# Design review: an antibody Fv against coenzyme PQQ synthesis protein D

The starting design was an antibody Fv seated against a largely helical face of coenzyme PQQ synthesis protein D from Thermodesulfobacteriota.

Target: MQQPQSKADALCAVPVPMPGIRATVSDQGLVRISHPATLKPWLARLLPASVALPLRTLELDAMGTFVWNNIDGTATVDDLAHQVAEHYSCLPAEAQQAVAMFIRQLGQRGILGLR

Starting design: VH: DVQLQESGPSLVKPSQTLSLTCSVTGDSIDRGKWSWIRKFPGNRLEYMGYVTGNGEPYYNPSLKSRISITRDTSKNQYYLDLNSVTTEDTATYYCANLRRGYWGQGTLVTVSA VL: DIVLTQSPATLSVTPGNSVSLSCRASQSIEHRLHWYQQKSHESPRLLIKAANTLVSGIPSRFSGSGSGTDFTLSINSVETEDFGMYFCQQSGRLPYTFGGGTKLEIK

Predicted complex (target, then binder):
Amino acid sequence: MQQPQSKADALCAVPVPMPGIRATVSDQGLVRISHPATLKPWLARLLPASVALPLRTLELDAMGTFVWNNIDGTATVDDLAHQVAEHYSCLPAEAQQAVAMFIRQLGQRGILGLR
Amino acid sequence: DVQLQESGPSLVKPSQTLSLTCSVTGDSIDRGKWSWIRKFPGNRLEYMGYVTGNGEPYYNPSLKSRISITRDTSKNQYYLDLNSVTTEDTATYYCANLRRGYWGQGTLVTVSA
Amino acid sequence: DIVLTQSPATLSVTPGNSVSLSCRASQSIEHRLHWYQQKSHESPRLLIKAANTLVSGIPSRFSGSGSGTDFTLSINSVETEDFGMYFCQQSGRLPYTFGGGTKLEIK
């Protein structure tokens, strides 16, 4: 995930799902995301482009599920944090940190991009 | 194109439960906030609440325990139940996704003996 | 609840002229105000989101400004298709609320 130059720039970013990401919902209502395993760059150069990487499954907790369900290609990080603070009645700064961390973690897994 | 369509009875008797269905086509309801909004005679709009794609609801406190909003992702539908209605619940009911700007065409529900 | 007060209640205008519609919030909602148009027997149509962002497909004669508590929808060179009701809606605090509306009518 590319680092923003400022906190304001990070809040204006719009998370979007990467192409090919699939999500399902468990019996408990939590989102499960299937995504390709991430390769180190040197290992990726050693494999033919046709090799399919193994899928990994990430199950989100309740807050992560809420955030994921509000990622619609238009909501900024600031919008998502506001929705978390509103829904969970937590401090705005706490919501911003939690959402930013969640977005960073999904970006590191290749699940989300930023626009 | 995404379409939202309300369905249900147009006439409900006082003290009964008003039940409406929103059918969504062209997009999945498994993400986002799926809302119910009503417009009273005289053009006053009231936000009633939402359900998220994973089933978590929010309800306007003005409706207290009378309201329930649920969804069925396998049918791509979500629902409004409003208990113990009175004539003051007469309104046009809309389903909507406000962030995306999607609205149904609205359905008038009259509460009358 | 956050009260949105729209003024004027009715605004009469000759096509070709420009108008401004006001929405005032009872407490700060930052930029989280949205403008809708609703014509008779139609559902609301989102025009402006987040105070000043024009929605795709909406004519550029529409614009929004303001933040905090004081917001304005401007229509530059009103056309006959623009007559109808206009509502503001806030998403800064639950429950979301709507303004009472401004009727834009032909003079």
């Amino acid at each position: 995930m590319q680092q923003p130059q400022s906190k304001a720039d990070a809040l204006c970013a719009v998370p979007v799902p990467m192409p090919g990401i699939r999500a399902t919902v468990s019996d408990q209502g939590l989102v499960r995301i299937s995504h390709p395993a991430t390769l180190k760059p040197w290992l990726a150069r050693l494999l033919p482009a046709s090799v399919a990487l193994p899928l990994r499954t990430l199950e989100l907790d309740a807050m992560g599920t809420f955030v994921w369900n509000n990622i619609d290609g238009t909501a900024t990080v600031d919008d998502l944090a506001h929705q978390v603070a509103e829904h969970y009645s937590c401090l705005p700064a706490e919501a911003q940190q939690a959402v930013a961390m969640f977005i960073r973690q999904l970006g590191q897994r290749g699940i989300l991009g930023l626009r | 194109d995404v379409q939202l369509q309300e369905s249900g009875p147009s006439l409900v008797k006082p003290s009964q439960t008003l039940s409406l269905t929103c059918s969504v086509t062209g997009d999945s309801i498994d993400r986002g906030k799926w809302s119910w909004i009503r417009k009273f005679p005289g053009n006053r709009l009231e936000y009633m609440g939402y359900v998220t794609g994973n089933g978590e609801p929010y309800y306007n406190p003005s409706l207290k325990s009378r309201i329930s909003i649920t969804r069925d992702t396998s049918k791509n539908q979500y629902y409004l139940d409003l208990n113990s209605v009175t004539t003051e619940d007469t309104a046009t009911y809309y389903c909507a996704n406000l962030r995306r700007g999607y609205w149904g065409q609205g359905t008038l529900v009259t509460v009358s003996a | 609840d956050i009260v949105l007060t729209q003024s004027p209640a009715t605004l009469s205008v000759t096509p070709g002229n420009s108008v401004s519609l006001s929405c005032r919030a009872s407490q700060s909602i930052e930029h989280r105000l949205h403008w809708y148009q609703q014509k008779s027997h139609e559902s609301p149509r989102l025009l402006i989101k987040a105070a000043n962002t024009l929605v795709s497909g909406i004519p550029s004669r529409f614009s929004g400004s303001g933040s905090g508590t004081d917001f304005t929808l401007s229509i530059n060179s009103v056309e006959t298709e623009d007559f109808g009701m206009y509502f503001c809606q806030q998403s800064g605090r639950l429950p979301y609320t709507f303004g009472g509306g401004t009727k834009l009518e032909i003079k």

All structures and binding changes came from a computational model's assessment of each interface, not from measurement. Residues are numbered sequentially along each chain, without an antibody numbering scheme.

Heavy-chain CDR-H1 lay against target Trp68, Asn69, Ile71 and Gln83, CDR-H2 reached His87, and CDR-H3 covered Asp72, Ala75 and Asp79. The light chain met target Asp78, Asp79, His82 and Glu86. Each variant was made from the parent sequence, meaning the best design at that point, and only improvements were carried forward.

## CDR-H1 and the light-chain loops

Light-chain Arg32Asn/Gly92Thr replaced an arginine that salt-bridged target Asp78 and Asp79 and a glycine whose backbone hydrogen-bonded to target His82. Per the prediction, the pair appeared to compromise binding. No reliable pose emerged, though losing a positive charge beside two carboxylates was a plausible cost.

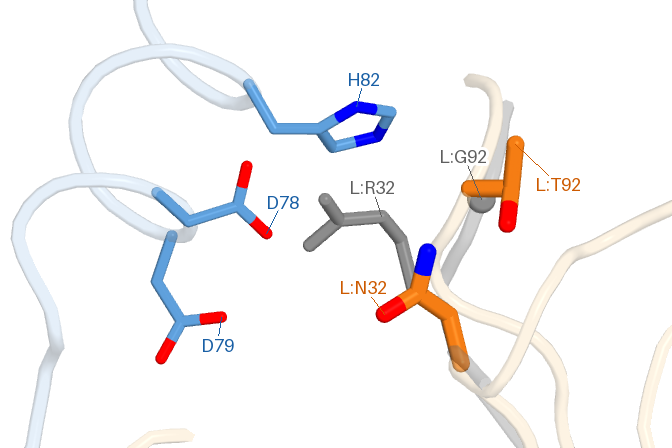
Light-chain Arg32Asn/Gly92Thr is overlaid on the parent pose, with old side chains gray, new ones orange, and target Asp78, Asp79 and His82 blue. In every panel, a dashed line is a polar contact in that particular model; some don't hold up in repeat predictions, and the text doesn't count them.

Heavy-chain Arg31Trp with light-chain Arg32Ser removed the same bridging arginine and another that rested on target Trp68 and Asn69 and hydrogen-bonded to Ile71's backbone. Our model suggested that this hindered recognition. The placement was uncertain, and neither mutation could be blamed alone.

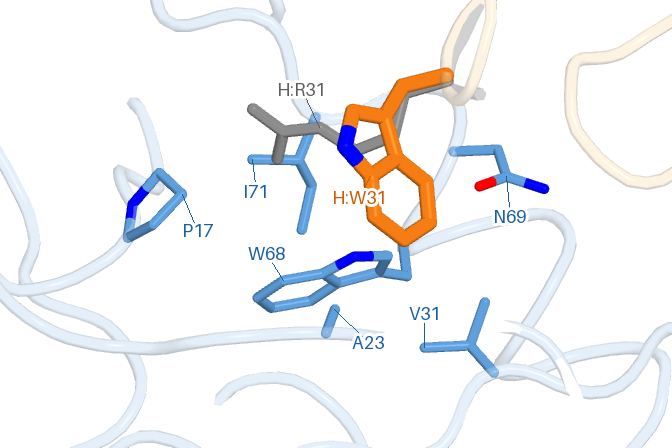
Heavy-chain Arg31Trp is overlaid on the parent pose near target Trp68, Asn69 and Ile71.

Consider heavy-chain Gly32Thr/Lys33Thr, where the glycine had shared a backbone hydrogen bond with target Asn69 and the lysine had leaned on target Gln83. Predicted affinity fell relative to the parent sequence. The geometry was unresolved, but a branched residue may have suited the glycine's backbone poorly.

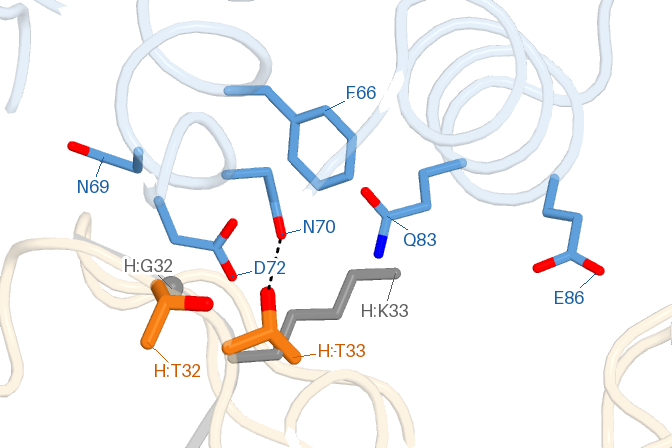
Heavy-chain Gly32Thr/Lys33Thr is shown with target Asn69, Asn70 and Gln83.

## CDR-H2 and the loops around it

Heavy-chain Thr52Leu/Glu56His changed a threonine without lasting target contact and a glutamate hydrogen-bonded to target His87. In the calculation, it appeared to weaken binding. Loss of that bond may have mattered, but there was no trustworthy structure to check.

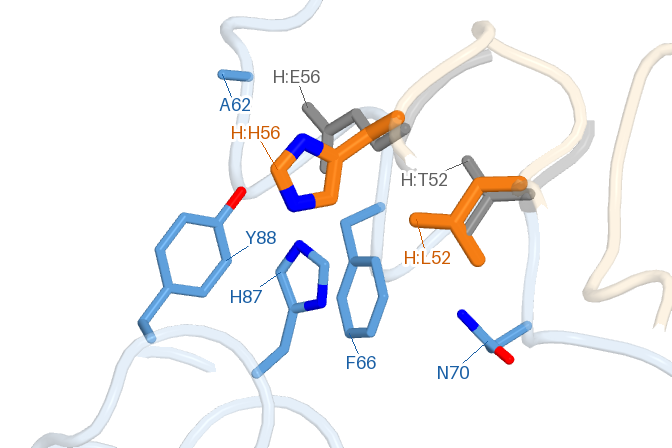
Heavy-chain Thr52Leu/Glu56His is overlaid on the parent pose near target Phe66, Asn70 and His87.

Light-chain Tyr96Leu replaced a ring that only grazed target Glu86. The model suggested poorer recognition and settled on no clear pose. So faint a contact did not explain the loss.

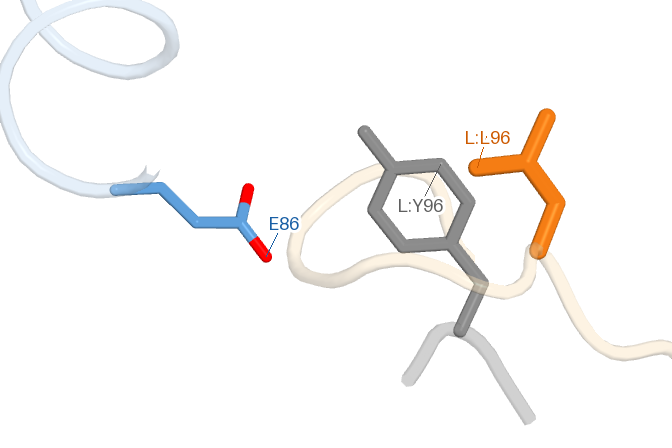
Light-chain Tyr96Leu is shown with target Glu86.

Heavy-chain Gly32Lys with light-chain Gly92His added side chains where the backbone had bonded to target Asn69 and His82, respectively. Expected affinity was lowered. Crowding was a possible cause, although the complex could not be placed reliably.

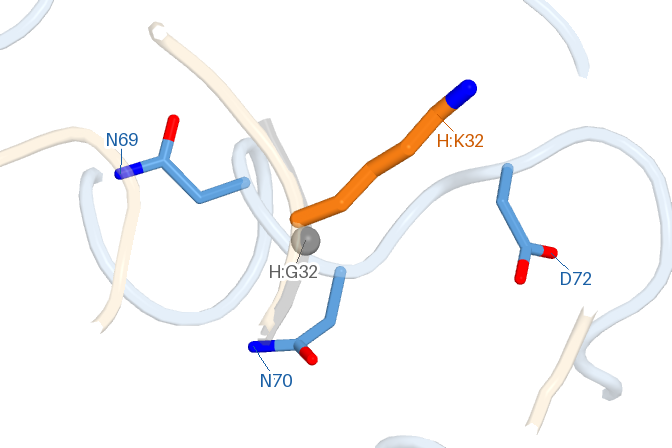
Heavy-chain Gly32Lys is shown with target Asn69, Asn70 and Asp72.

Heavy-chain Arg100Asn shortened a side chain that lay against target Asp72. Per the prediction, it compromised binding. Its contacts were uncertain, but this acidic loop probably favored arginine's reach and charge.

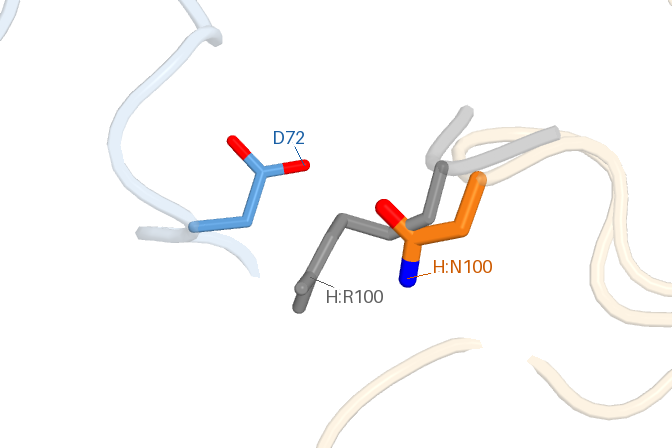
Heavy-chain Arg100Asn is shown with target Asp72.

Heavy-chain Arg31Leu/Asn54Asp altered the arginine on target Trp68, Asn69 and Ile71, and an asparagine that skimmed target Gly29, Thr65 and Asn69. Our model indicated weaker recognition, without a dependable pose. The shift toward negative charge may have been unwelcome on an acidic surface.

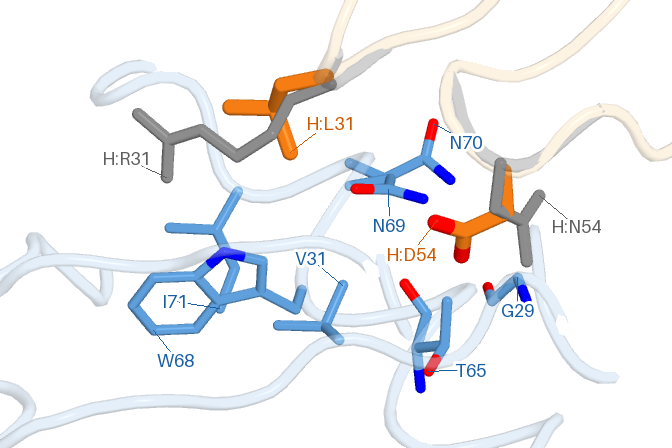
Heavy-chain Arg31Leu/Asn54Asp is overlaid on the parent pose near target Thr65, Trp68 and Asn69.

Consider heavy-chain Thr52Tyr, at the threonine that lacked a steady partner. Predicted affinity rose greatly, and this variant became the parent sequence. The ring packed against target Phe66 and Asn70, with a hydrogen bond to Asn70. Heavy-chain Arg99 also gained a salt bridge to target Asp72 while losing its packing against Asp79. Tyrosine apparently spanned a gap that threonine could not, offering both an aromatic face and a polar tip. The earlier leucine had neither, though it was never tested alone.

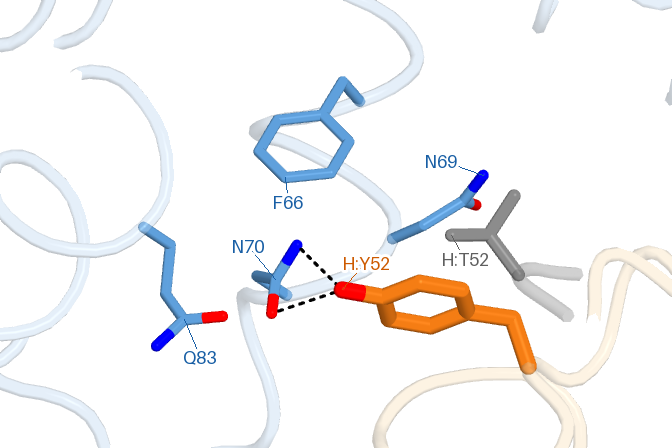
Heavy-chain Thr52Tyr is shown with target Phe66, Asn69, Asn70 and Gln83.

## Backbone contacts and the acidic surface

Heavy-chain Gly32Asn with light-chain Ser91Lys changed the glycine bonded to target Asn69 and a serine that by then only brushed target His82. In the calculation, the pair appeared to compromise binding severely. No convincing pose remained; either larger side chain might have obstructed a close approach.

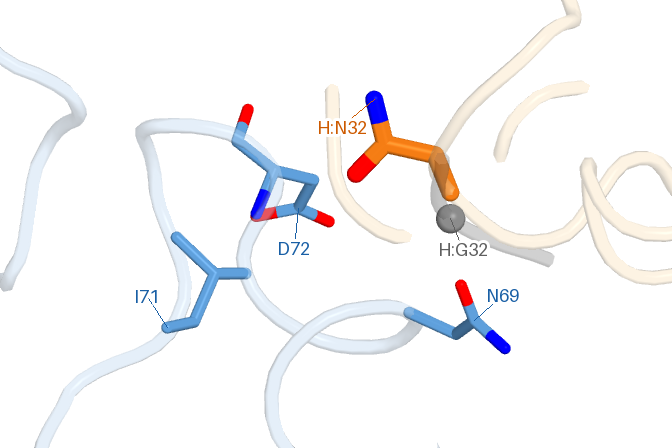
Heavy-chain Gly32Asn is overlaid on the parent pose near target Asn69, Ile71 and Asp72.

Heavy-chain Arg99Phe replaced the residue that salt-bridged target Asp72 and Asp79 and rested on Ala75. The model suggested that it greatly hindered recognition. The new arrangement was unclear, but a nonpolar ring could supply neither salt bridge, which likely explained the loss.

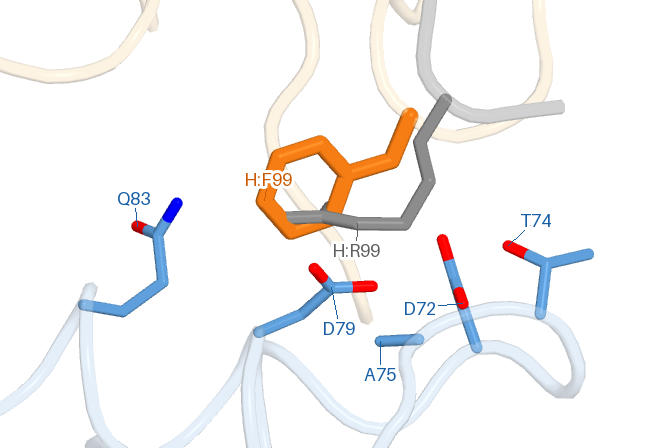
Heavy-chain Arg99Phe is shown with target Asp72, Ala75 and Asp79.

Light-chain Arg93Ser/Leu94Arg changed two neighbors of target Glu86: the arginine had scarcely reached it, while the leucine had packed against it and made a backbone hydrogen bond. Computed affinity was raised, and both mutations were kept. Light-chain Ser93 made no lasting contact, but Arg94 lay along target Glu86 and salt-bridged it, and light-chain Tyr96 gained a hydrogen bond to the same residue. Moving the charge one position probably aimed it better at the carboxylate, although the mutations were not separated.

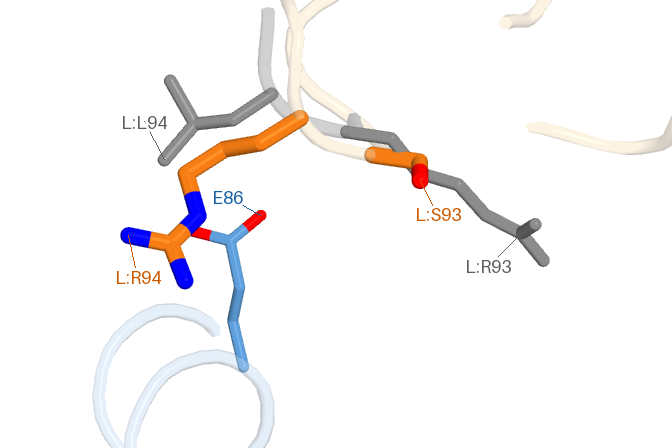
Light-chain Arg93Ser/Leu94Arg is shown with target Glu86.

## The heavy chain around target Asn69 and Asn70

Heavy-chain Arg31Ile/Lys33Arg exchanged the arginine on target Trp68, Asn69 and Ile71, and a lysine then hydrogen-bonded to target Gln83. Per the prediction, it boosted binding, and both mutations entered the parent sequence. Heavy-chain Ile31 sat against target Asn69 and Asp72, while heavy-chain Arg33 lay on target Gln83 and salt-bridged Glu86. Heavy-chain Arg99 gained a hydrogen bond to target Gln83. The added salt bridge was a plausible contributor, but neither mutation was isolated. Tryptophan and leucine at heavy-chain position 31 had appeared in losing pairs, so no general preference for hydrophobic residues followed.

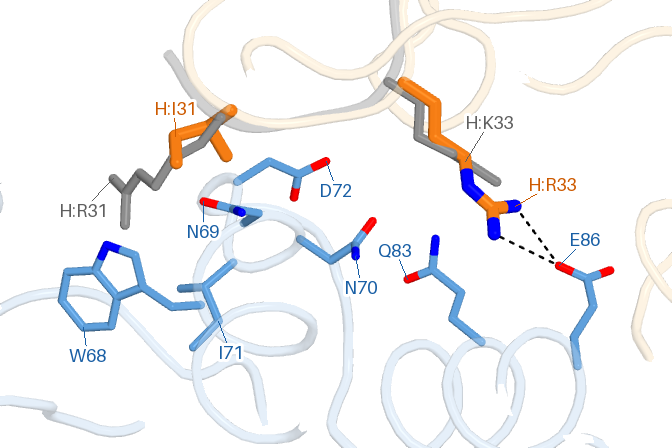
Heavy-chain Arg31Ile/Lys33Arg is shown with target Asn69, Asp72, Gln83 and Glu86.

Heavy-chain Gly32Ser/Arg33Gln replaced the backbone partner of target Asn69 and the arginine on target Gln83 and Glu86. Our model suggested far poorer recognition. The serine still made a backbone hydrogen bond to target Asn69, but the glutamine merely brushed Asn69 and Asn70. The Fv shifted, and heavy-chain Arg99 lost its bridge to target Asp72. Lost charge, added bulk at the glycine, or both could have been responsible.

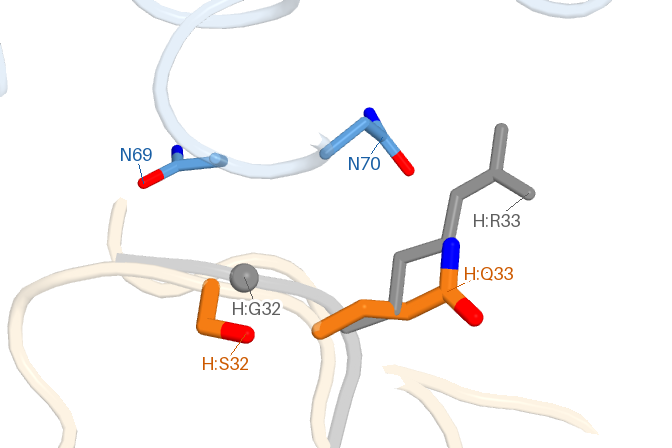
Heavy-chain Gly32Ser/Arg33Gln is shown near target Asn69 and Asn70, with the parent overlaid on the new pose.

Consider heavy-chain Tyr52Phe, which removed the hydroxyl from the residue that contacted target Phe66 and hydrogen-bonded to Asn70. Predicted affinity dropped sharply. The ring packed against target Phe66, Asn69 and Asn70, but its hydrogen bond was gone, as was that between heavy-chain Arg99 and target Gln83. A new bond from heavy-chain Arg33 to target Asn70 did not compensate. Aromatic packing alone therefore seemed insufficient.

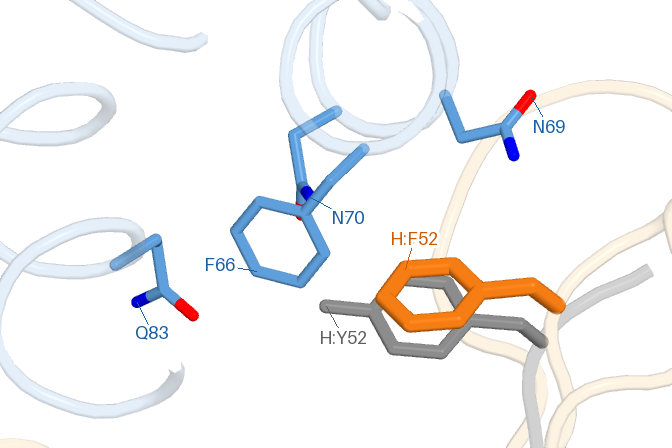
Heavy-chain Tyr52Phe is shown with target Phe66, Asn69 and Asn70.

Heavy-chain Asp30Glu lengthened a residue in marginal contact with target Asn69. In the calculation, it appeared to impair binding greatly. The glutamate found no steady partner, heavy-chain Ile31 lost its packing against target Asn69, and heavy-chain Arg33 lost its bridge to target Glu86. The shorter aspartate may have helped shape CDR-H1.

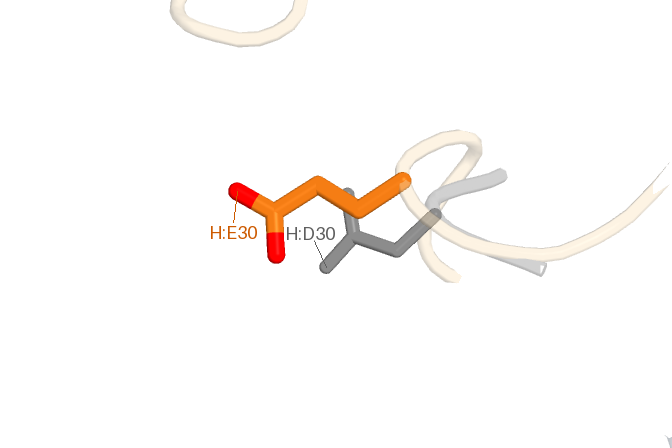
Heavy-chain Asp30Glu is shown with no target residue near enough to draw.

## CDR-H3 and CDR-L3

Heavy-chain Arg99Asn with light-chain Tyr96Ile replaced the arginine engaging target Asp72, Ala75 and Gln83, and the tyrosine bonded to target Glu86. The model indicated much weaker recognition. In a shifted pose, the asparagine hydrogen-bonded to target Asn70 and touched Asp72, while the isoleucine made no stable contact. Giving up polar bonds to two separate carboxylates probably loosened the fit.

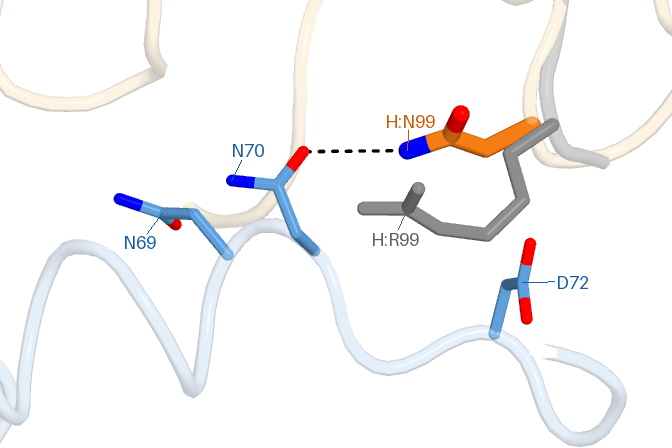
Heavy-chain Arg99Asn is shown near target Asn69, Asn70 and Asp72, with the parent overlaid on the new pose.

Light-chain Tyr96Leu was tried again, now with the tyrosine hydrogen-bonded to target Glu86. Expected affinity fell far below that of the parent sequence. Leucine held no steady contact, and heavy-chain Tyr52 lost its hold on target Asn70. The light-chain tyrosine may thus also have supported the arrangement of the two chains, which would fit the earlier loss when it hardly touched the target.

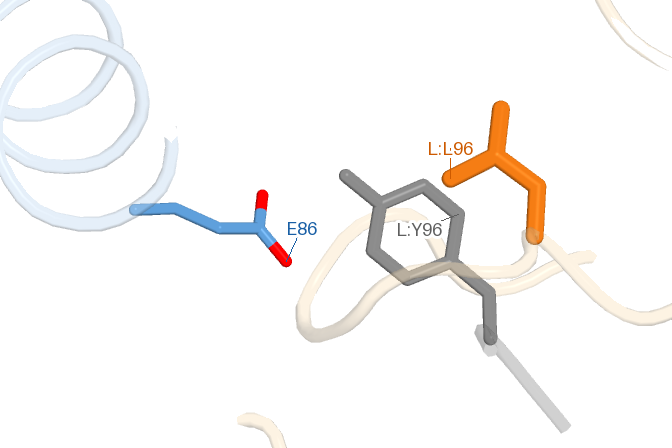
Light-chain Tyr96Leu is shown beside target Glu86.

## The whole interface

The best design carried heavy-chain Arg31Ile/Lys33Arg/Thr52Tyr and light-chain Arg93Ser/Leu94Arg. It was predicted to bind far better than the starting design, with a confidently modelled interface.

Final design: VH: DVQLQESGPSLVKPSQTLSLTCSVTGDSIDIGRWSWIRKFPGNRLEYMGYVYGNGEPYYNPSLKSRISITRDTSKNQYYLDLNSVTTEDTATYYCANLRRGYWGQGTLVTVSA VL: DIVLTQSPATLSVTPGNSVSLSCRASQSIEHRLHWYQQKSHESPRLLIKAANTLVSGIPSRFSGSGSGTDFTLSINSVETEDFGMYFCQQSGSRPYTFGGGTKLEIK

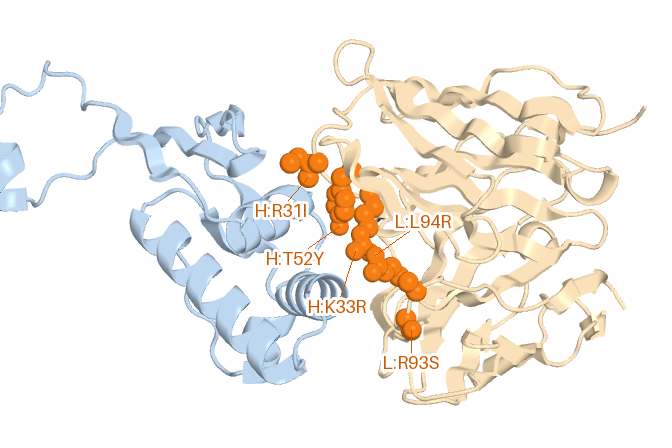
The final complex is shown with the target pale blue, the binder pale orange, and side chains that differ from the start as orange spheres.

The predictions favored long, positively charged side chains facing the target's carboxylates: heavy-chain Arg99 and Arg100 at target Asp72, light-chain Arg32 at target Asp78, and heavy-chain Arg33 with light-chain Arg94 at target Glu86. Of these, only the CDR-H3 arginines were tested singly. They also favored tyrosine at heavy-chain position 52, against target Phe66 and Asn70, and at light-chain position 96, bonded to target Glu86. Isoleucine was accommodated at heavy-chain position 31.

The predictions argued against neutralizing those arginines, making either tyrosine position purely hydrophobic, or lengthening heavy-chain Asp30. Heavy-chain Gly32 and light-chain Ser91 and Gly92, whose backbones bonded to target Asn69 and His82, seemed best left small, although they were only ever changed alongside another mutation.